# Fitting a minibinder to the strands of a DUF4440 protein

The target surface is a stretch of beta strands and neighbouring loops, where hydrophobic side chains lie among polar and charged ones. It belongs to a DUF4440 domain-containing protein from unclassified Gemmatimonadota, and a helical minibinder of 93 residues covers it. Every structure and binding effect described here is computed, and none has been measured.

Target sequence: MRSSPALIPITMLAAALACRPAPPAGLSDADRTALRAATDSFVQRVRRADWPAAAKLFGQTAVFMPTQQRAVTGQANIEAWMKAFPPISAFDVKVVSVDGGGDIAYMAGIYIMTITPPGGKPIVDTGKYLTVSRRQPDGSWPIVADIFNSDLAPPKH

Starting binder: MEYKLSFEELEKIEEEGEKEGLSDKEIGERIVEKFEKDNGDLSEEEKKLAEEAIDIKASKDDEKKEKFLKKMQKKADSEFDHFLLMVVYLREF

The two are predicted to dock like this:
């Protein structure tokens, strides 16, 4: 008595394919507007040296990864980091891409800033960044992770 | 401090010029005109630097961009130098 391999009926296979979950929805236009507005708020708060307000754009437990430094965890520690940063006389951000799905978004972009190192002349630093933000029930998008790194070689000496 | 130009303002000039059928060079010239209106006329030397930045923006030449960035690392100590870098980066990465 030879048992043939059971053939899955074409109807059952088609039904299984048709039952696959839909992919998560992408970012809405409202989400994209809110994310760009949050970026603009960050830029304006940095330009005013309003470090408490700039830090509040990060989540309470956010991870901040500045160029060539150890990661900084937590909104209060991020605020302290910003307060210790050299004076910034010009700061600009270009948002290059905004993407995401569900309650997660990521933005890639370019930063340009003019800073005055202690005892030195103004210099410009420019580079790129990636932020990850998580939507809250109130429609806000606090940053949960952020990394930036310079496009310029580190100073020699 | 409050900075008069932003990437959003420059991008708006770029979008408007593209809709008018302007070249990348012509758009760059409008961007420099906006800077001059806000900050005063450029010297002849500054105009030559602005032309260099516009050429890099228009050509998307990564080697020219890298050389310009290295020059600015040692030089960029003014609002104009910061503006030149914004022009170079206006076309994305």
């Amino acid at each position: 008595m030879r048992s043939s391999p059971a053939l899955i009926p074409i109807t059952m296979l088609a039904a299984a394919l048709a039952c696959r979950p839909a992919p998560p929805a992408g970012l809405s236009d409202a989400d994209r507007t809110a994310l760009r507005a949050a970026t603009d708020s960050f830029v304006q708060r940095v330009r005013r040296a309003d470090w408490p307000a700039a830090a509040k754009l990060f989540g309470q437990t956010a991870v901040f990864m500045p160029t060539q430094q150890r990661a900084v965890t937590g909104q209060a520690n991020i605020e302290a980091w910003m307060k210790a940063f050299p004076p910034i006389s010009a700061f600009d951000v270009k948002v290059v891409s905004v993407d995401g799905g569900g309650d997660i978004a990521y933005m890639a972009g370019i930063y340009i800033m003019t800073i005055t190192p202690p005892g030195g002349k103004p210099i410009v630093d420019t580079g790129k960044y990636l932020t990850v933000s998580r939507r809250q029930p109130d429609g806000s998008w606090p940053i949960v992770a952020d990394i930036f790194n310079s496009d310029l070689a580190p100073p020699k000496h | 401090m409050e900075y008069k130009l932003s990437f959003e303002e420059l991008e708006k000039i770029e979008e408007e010029g593209e809709k008018e059928g302007l070249s990348d060079k012509e758009i760059g010239e409008r961007i420099v005109e906006k800077f001059e209106k806000d900050n005063g006329d450029l010297s002849e030397e500054e105009k030559k630097l602005a032309e260099e930045a516009i050429d890099i923006k228009a050509s998307k030449d990564d080697e020219k961009k890298e050389k310009f960035l290295k020059k600015m690392q040692k030089k960029a100590d003014s609002e104009f130098d910061h503006f030149l870098l914004m022009v170079v980066y206006l076309r994305e990465f």

Each round changes the best design so far and is compared with it.

## Helix 5 and the binder's tail

Round 1 combines M86Y, E92Y and F93Y. The binder's Met86 rests on target Asp92 and Ile112, its Glu92 grazes Lys94, Val96 and Ile110, and its Phe93 covers Val96 and Ala108 through Ile110. The trio is predicted to be harmful and is dropped. The variant has no reliable placement on the target; crowding by added rings is one possible reason.

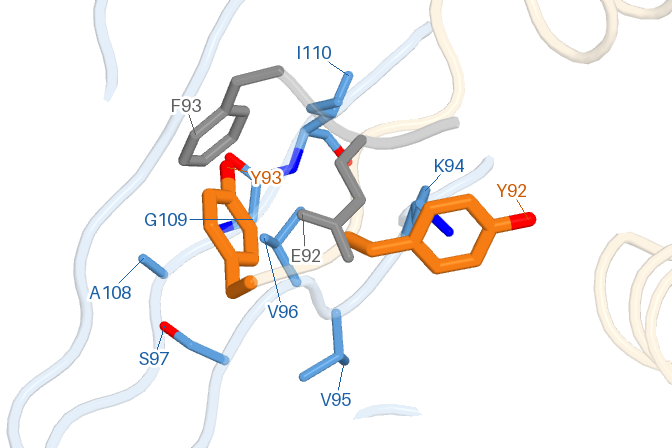
F93Y and E92Y laid onto the earlier pose near target Lys94, Val96 and Ile110, with old side chains gray, new ones orange and target residues blue. These views use one predicted model apiece and draw its polar contacts as dashes; only those that persist from model to model count as bonds in the text.

Round 2 tries Y89Q, replacing a ring that leans on target Ile110 and Thr126 and hydrogen-bonds to Asp151. The change is predicted to boost binding and is kept. Gln89 retains the Ile110 contact and the Asp151 bond, reaches Ile112 and hydrogen-bonds to Thr126. A flexible amide, able to both donate and accept hydrogen bonds, probably suits this partly polar spot better.

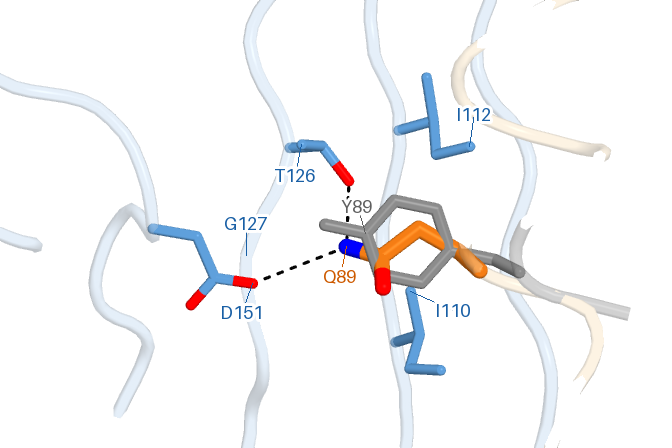
Y89Q beside target Ile110, Ile112, Thr126 and Asp151.

Round 3 pairs K57Y, at a position with no lasting target contact, with F93Y, over target Val96 and Ile110. Together they are predicted to be helpful, and both carry forward. Neither tyrosine holds a steady contact in this model, while binder Leu69 moves from target Leu152 to Thr126. These contacts do not explain the gain.

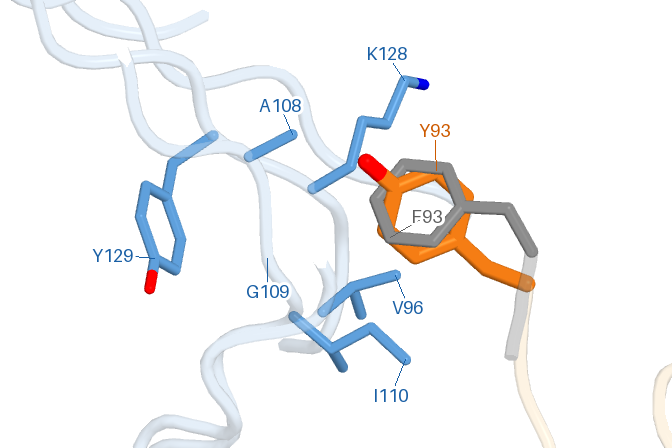
F93Y near target Val96, Ala108, Gly109 and Ile110.

In round 4, L85E replaces a leucine lying against target Ile112 and Val124, and R91L replaces an arginine that makes no regular contact. The pair is predicted to diminish binding sharply and is discarded. No dependable pose emerges. Burying a carboxylate against hydrophobic side chains is the likelier cause, though neither change is tested alone.

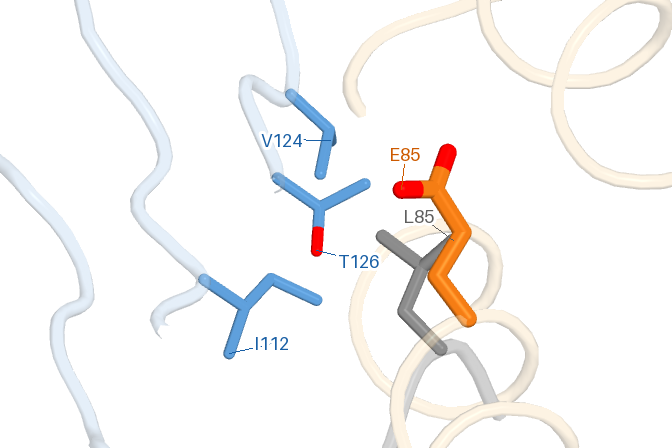
L85E at target Ile112, Val124 and Thr126.

## Helices 1, 3 and 4 around the strands

Round 5 makes E46Q in helix 3, where the glutamate does not engage the target. It is predicted to be harmless, with no real gain, so it is not kept. The glutamine also stays clear, which likely explains why the lost charge matters little.

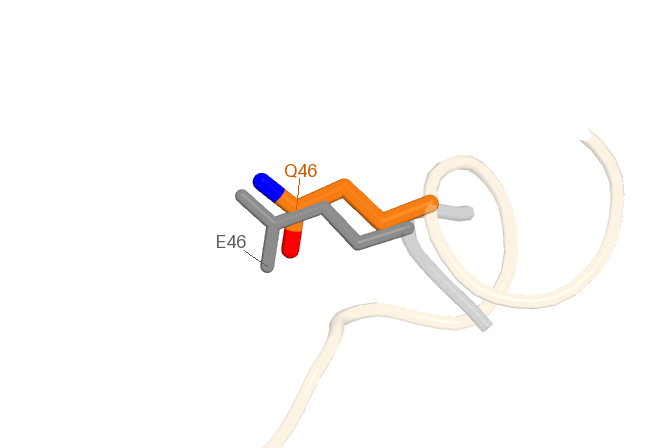
E46Q, with no target residue close enough to draw.

Round 6 tests F7R in helix 1, whose phenylalanine lies across target Asp92, Val93, Lys94 and Ile112. This is predicted to be very harmful, and Phe7 stays. The arginine variant cannot be placed with confidence. Although Asp92 offers an opposite charge, the site seems to favor a flat, nonpolar ring, and Lys94 may repel the arginine.

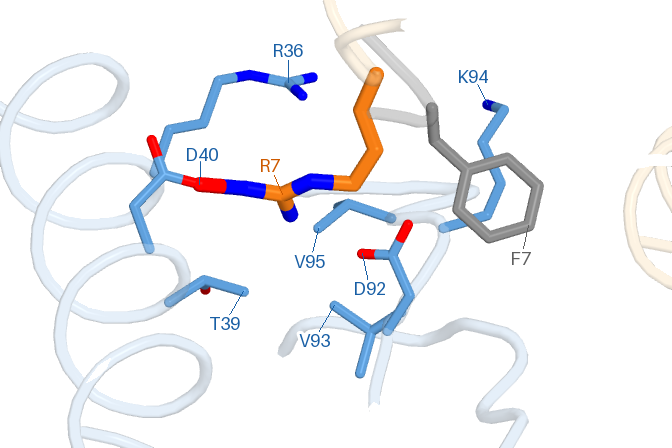
F7R near target Asp92, Val93 and Lys94.

Round 7 brings L69E to helix 4, where the leucine touches target Thr126. The change is predicted to diminish binding and is set aside. Glu69 finds no steady partner, binder Gln73 loses its hydrogen bond to the backbone of target Ala153, and binder Gln89 lets go of Ile112 and its bond to Thr126. The leucine probably helps seat this whole edge.

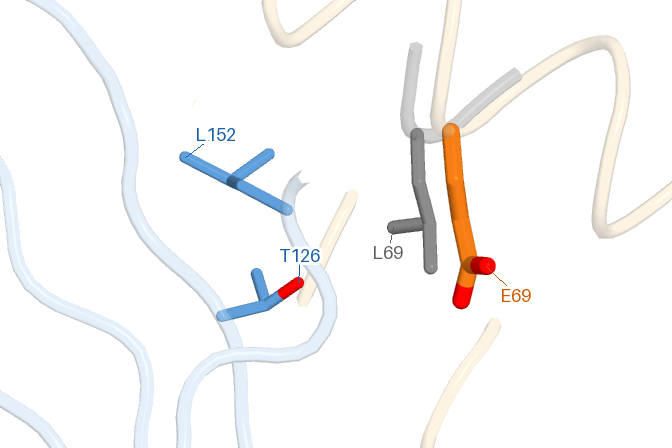
L69E beside target Thr126 and Leu152.

Round 8 combines M72S and D77E, whose original residues only brush target Val124 and Pro122, respectively. The prediction is that they are harmful, so both are dropped. Ser72 falls out of contact, Glu77 merely skims target Lys121 and Pro122, and binder Gln89 loses Ile112. Shrinking the methionine may remove support from the interface, but the pairing leaves that uncertain.

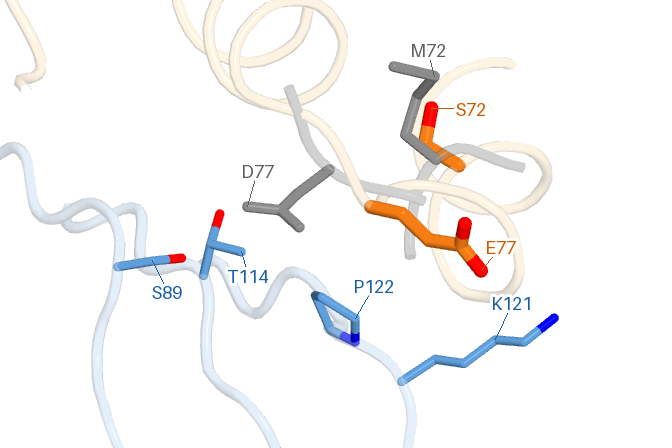
D77E and M72S, shown with target Thr114, Lys121 and Pro122.

## Across the strands, from target Ala90 to Thr126

Round 9 makes F7Y, E11K and H82E. Binder Phe7 covers target Asp92 through Lys94, Glu11 forms a salt bridge with Lys94, and His82 touches Ala90 and Ile112 while hydrogen-bonding to Asp92. The set is predicted to diminish binding greatly and is rejected. No trustworthy pose remains. Repulsion is a plausible reason, since Lys11 would face target Lys94 and Glu82 would face Asp92, though the new hydroxyl at position 7 could contribute.

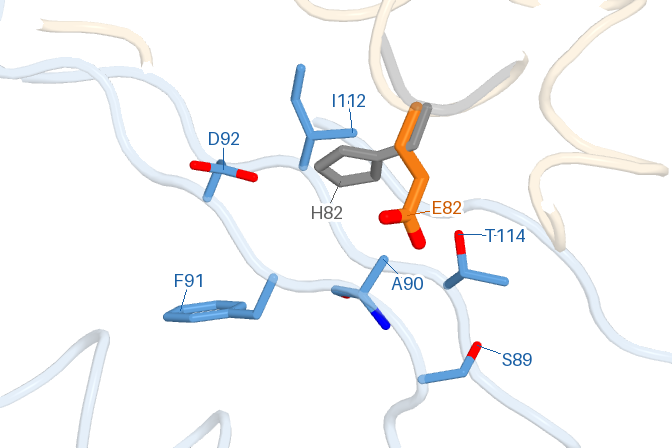
H82E laid onto the earlier pose near target Ala90, Asp92, Ile112 and Thr114.

Round 10 tries F35Y, A76D and L85I. Binder Phe35 and Ala76 have no stable target contacts at this point, while Leu85 sits on Ile112 and Val124. The combination is predicted to boost binding substantially and becomes the best design so far.

Tyr35 stays off the target, Asp76 forms a salt bridge with target Lys121, and Ile85 adds Thr126 to the leucine's contacts. The pose also shifts: binder Glu2 pairs with target Arg47 and binder Tyr3 bonds to the backbone of Ala90, while binder His82 leaves Ala90 and Asp92. The charge pairing and the differently branched side chain may both favor this seating, but no single change can be credited.

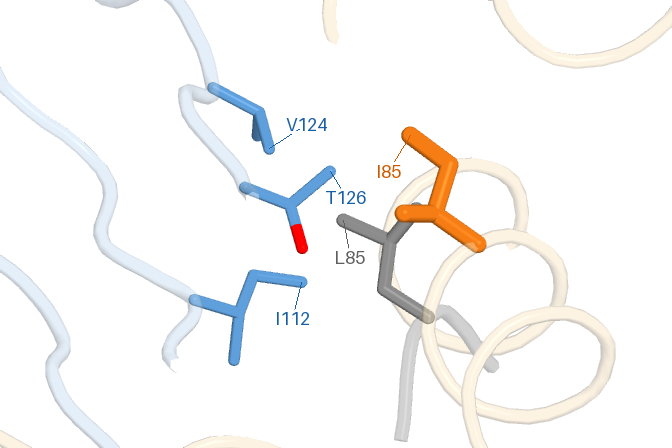
L85I against target Ile112, Val124 and Thr126.

## The binder's N-terminus and its surroundings

Round 11 joins Y3K with E46Q. Binder Glu46 is away from the target, but Tyr3 now nestles among target Ala90, Phe91, Asp92, Ile112 and Met113, hydrogen-bonding to nearby backbone and to Thr114. The pair is predicted to be harmful and is not adopted. Lys3 holds no contact, and binder Met1 and Glu2 detach from target Ser89 and Arg47. Since E46Q alone made little difference earlier, losing the tyrosine is the probable cause.

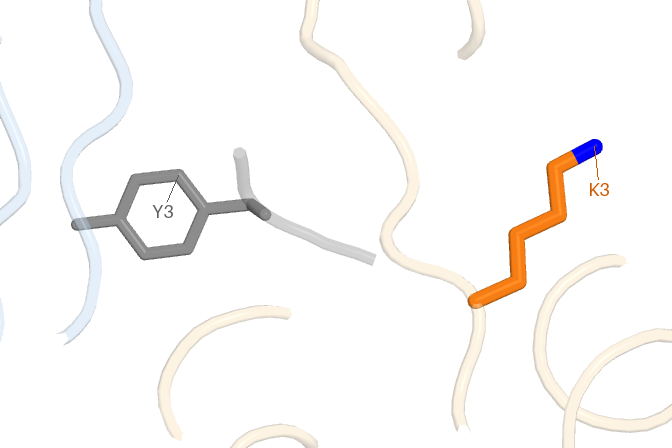
Y3K, with the old binder laid onto the new pose and no target residue close enough to draw.

Round 12 shortens a helix 1 side chain with E8D, where the glutamate has no steady partner on the target. Predicted binding is essentially unchanged, and Glu8 remains. The aspartate keeps the charge and likewise makes no contact, presumably leaving the interface undisturbed.

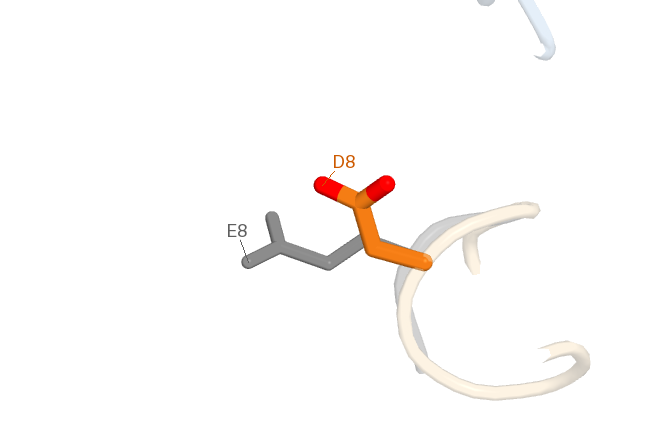
E8D, with no target residue in drawing range.

Round 13 introduces K4N and D38N, replacing residues that both stand clear of the target. They are predicted to be harmless but no better, and are left behind. Neither asparagine makes contact. Binder Tyr3 loses part of its hold on target Ala90 through Asp92 while binder Asp77 gains a hydrogen bond to Thr114, so these differences may offset each other.

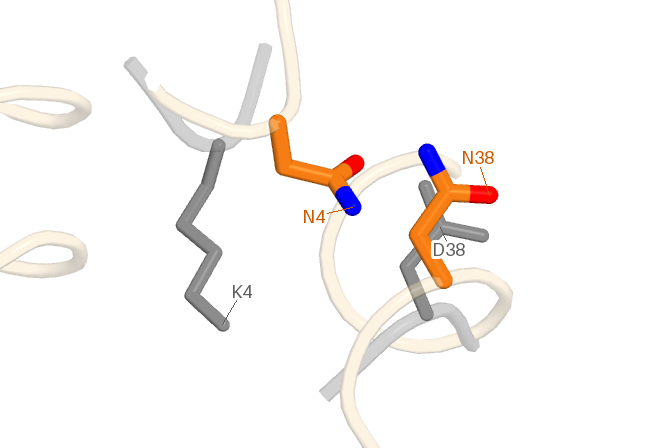
K4N and D38N, with no target residue near enough to show.

Round 14 makes Y3M and E11I, replacing the tyrosine beside target Ala90 and Thr114 and the glutamate paired with Lys94. A large loss of binding is predicted, and both are dropped. Met3 makes no lasting contact, Ile11 touches Lys94 without a salt bridge, and binder Glu2 releases Arg47. Hydrophobic side chains apparently cannot replace the polar interactions, though the share of each change is unknown.

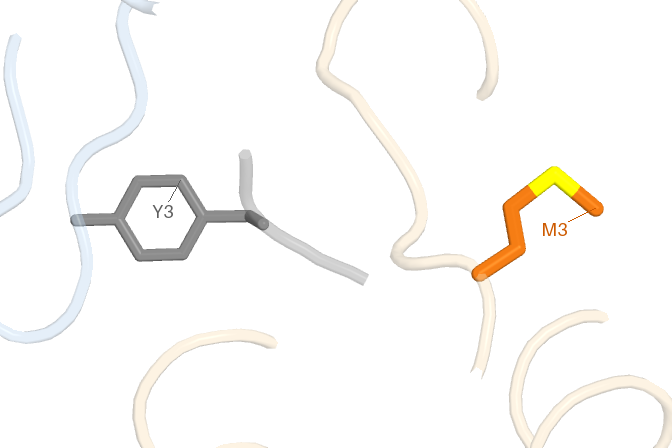
Y3M, with the old binder laid onto the new pose and no target residue close enough to draw.

Round 15 groups E2K, L69I and D81A. Binder Glu2 pairs with target Arg47, Leu69 now rests on Leu152, and Asp81 has no regular contact. The group is predicted to be harmful and is not kept. Lys2 disengages, while Ile69 only grazes target Thr126 and Leu152, and Ala81 brushes Val124. The pose shifts, returning binder His82 to target Ala90 and Asp92 as Tyr3 leaves Ala90. Reversing the charge opposite Arg47 may help dislodge the N-terminus.

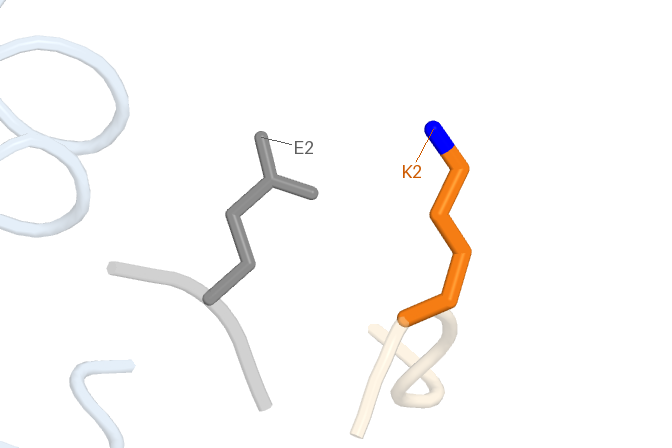
E2K, with the old binder laid onto the new pose and no target residue in drawing range.

Round 16 combines Y3M, H82N and L90Y. Binder Tyr3 occupies the site between target Ala90 and Thr114, His82 touches Val124, and Leu90 has a backbone hydrogen bond with Lys94. These changes are predicted to be strongly harmful and are discarded. Met3 touches Ala90 and Ile112 without hydrogen bonding, Asn82 adds a bond to Thr114, and Tyr90 keeps the backbone bond and leans on Lys94. Binder Glu11 loses its salt bridge to that lysine, perhaps displaced by the new ring, and losing Tyr3 probably adds to the cost.

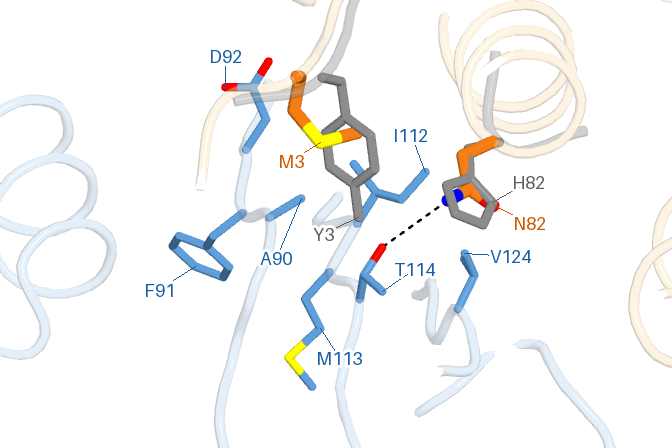
Y3M and H82N near target Ala90, Ile112, Thr114 and Val124.

## The whole interface

The best design overall comes from round 10 and carries F35Y, K57Y, A76D, L85I, Y89Q and F93Y. It is predicted to bind far better than the start, with a confidently modelled interface.

Final binder: MEYKLSFEELEKIEEEGEKEGLSDKEIGERIVEKYEKDNGDLSEEEKKLAEEAIDIYASKDDEKKEKFLKKMQKKDDSEFDHFLIMVVQLREY

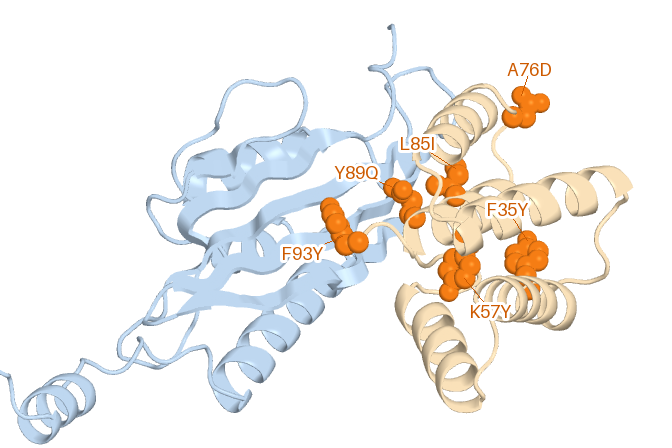
The final complex, with the target pale blue, the binder pale orange and the side chains that differ from the start as orange spheres.

The predictions favor a nonpolar centre on the binder: Phe7 across target Asp92 through Lys94, Ile85 on Ile112, Val124 and Thr126, and Met86 on Ile112. At the edges, binder Leu69 covers target Leu152, and Tyr93 lies on Val96 and Ile110 in the final model.

Polar sites favor matching side chains. Binder Tyr3 supplies both a ring and hydrogen bonds between target Ala90 and Thr114, and Gln89 bonds to Thr126 and Asp151. The binder's acidic Glu2, Glu11 and Asp76 meet target Arg47, Lys94 and Lys121, respectively, although none of these salt bridges is tested alone.

The predictions argue against arginine at binder position 7 and glutamate at 69. Less directly, because the evidence comes from combined changes, they also disfavor a charge at 85, replacing Tyr3, and giving up the acids that face the target's basic residues.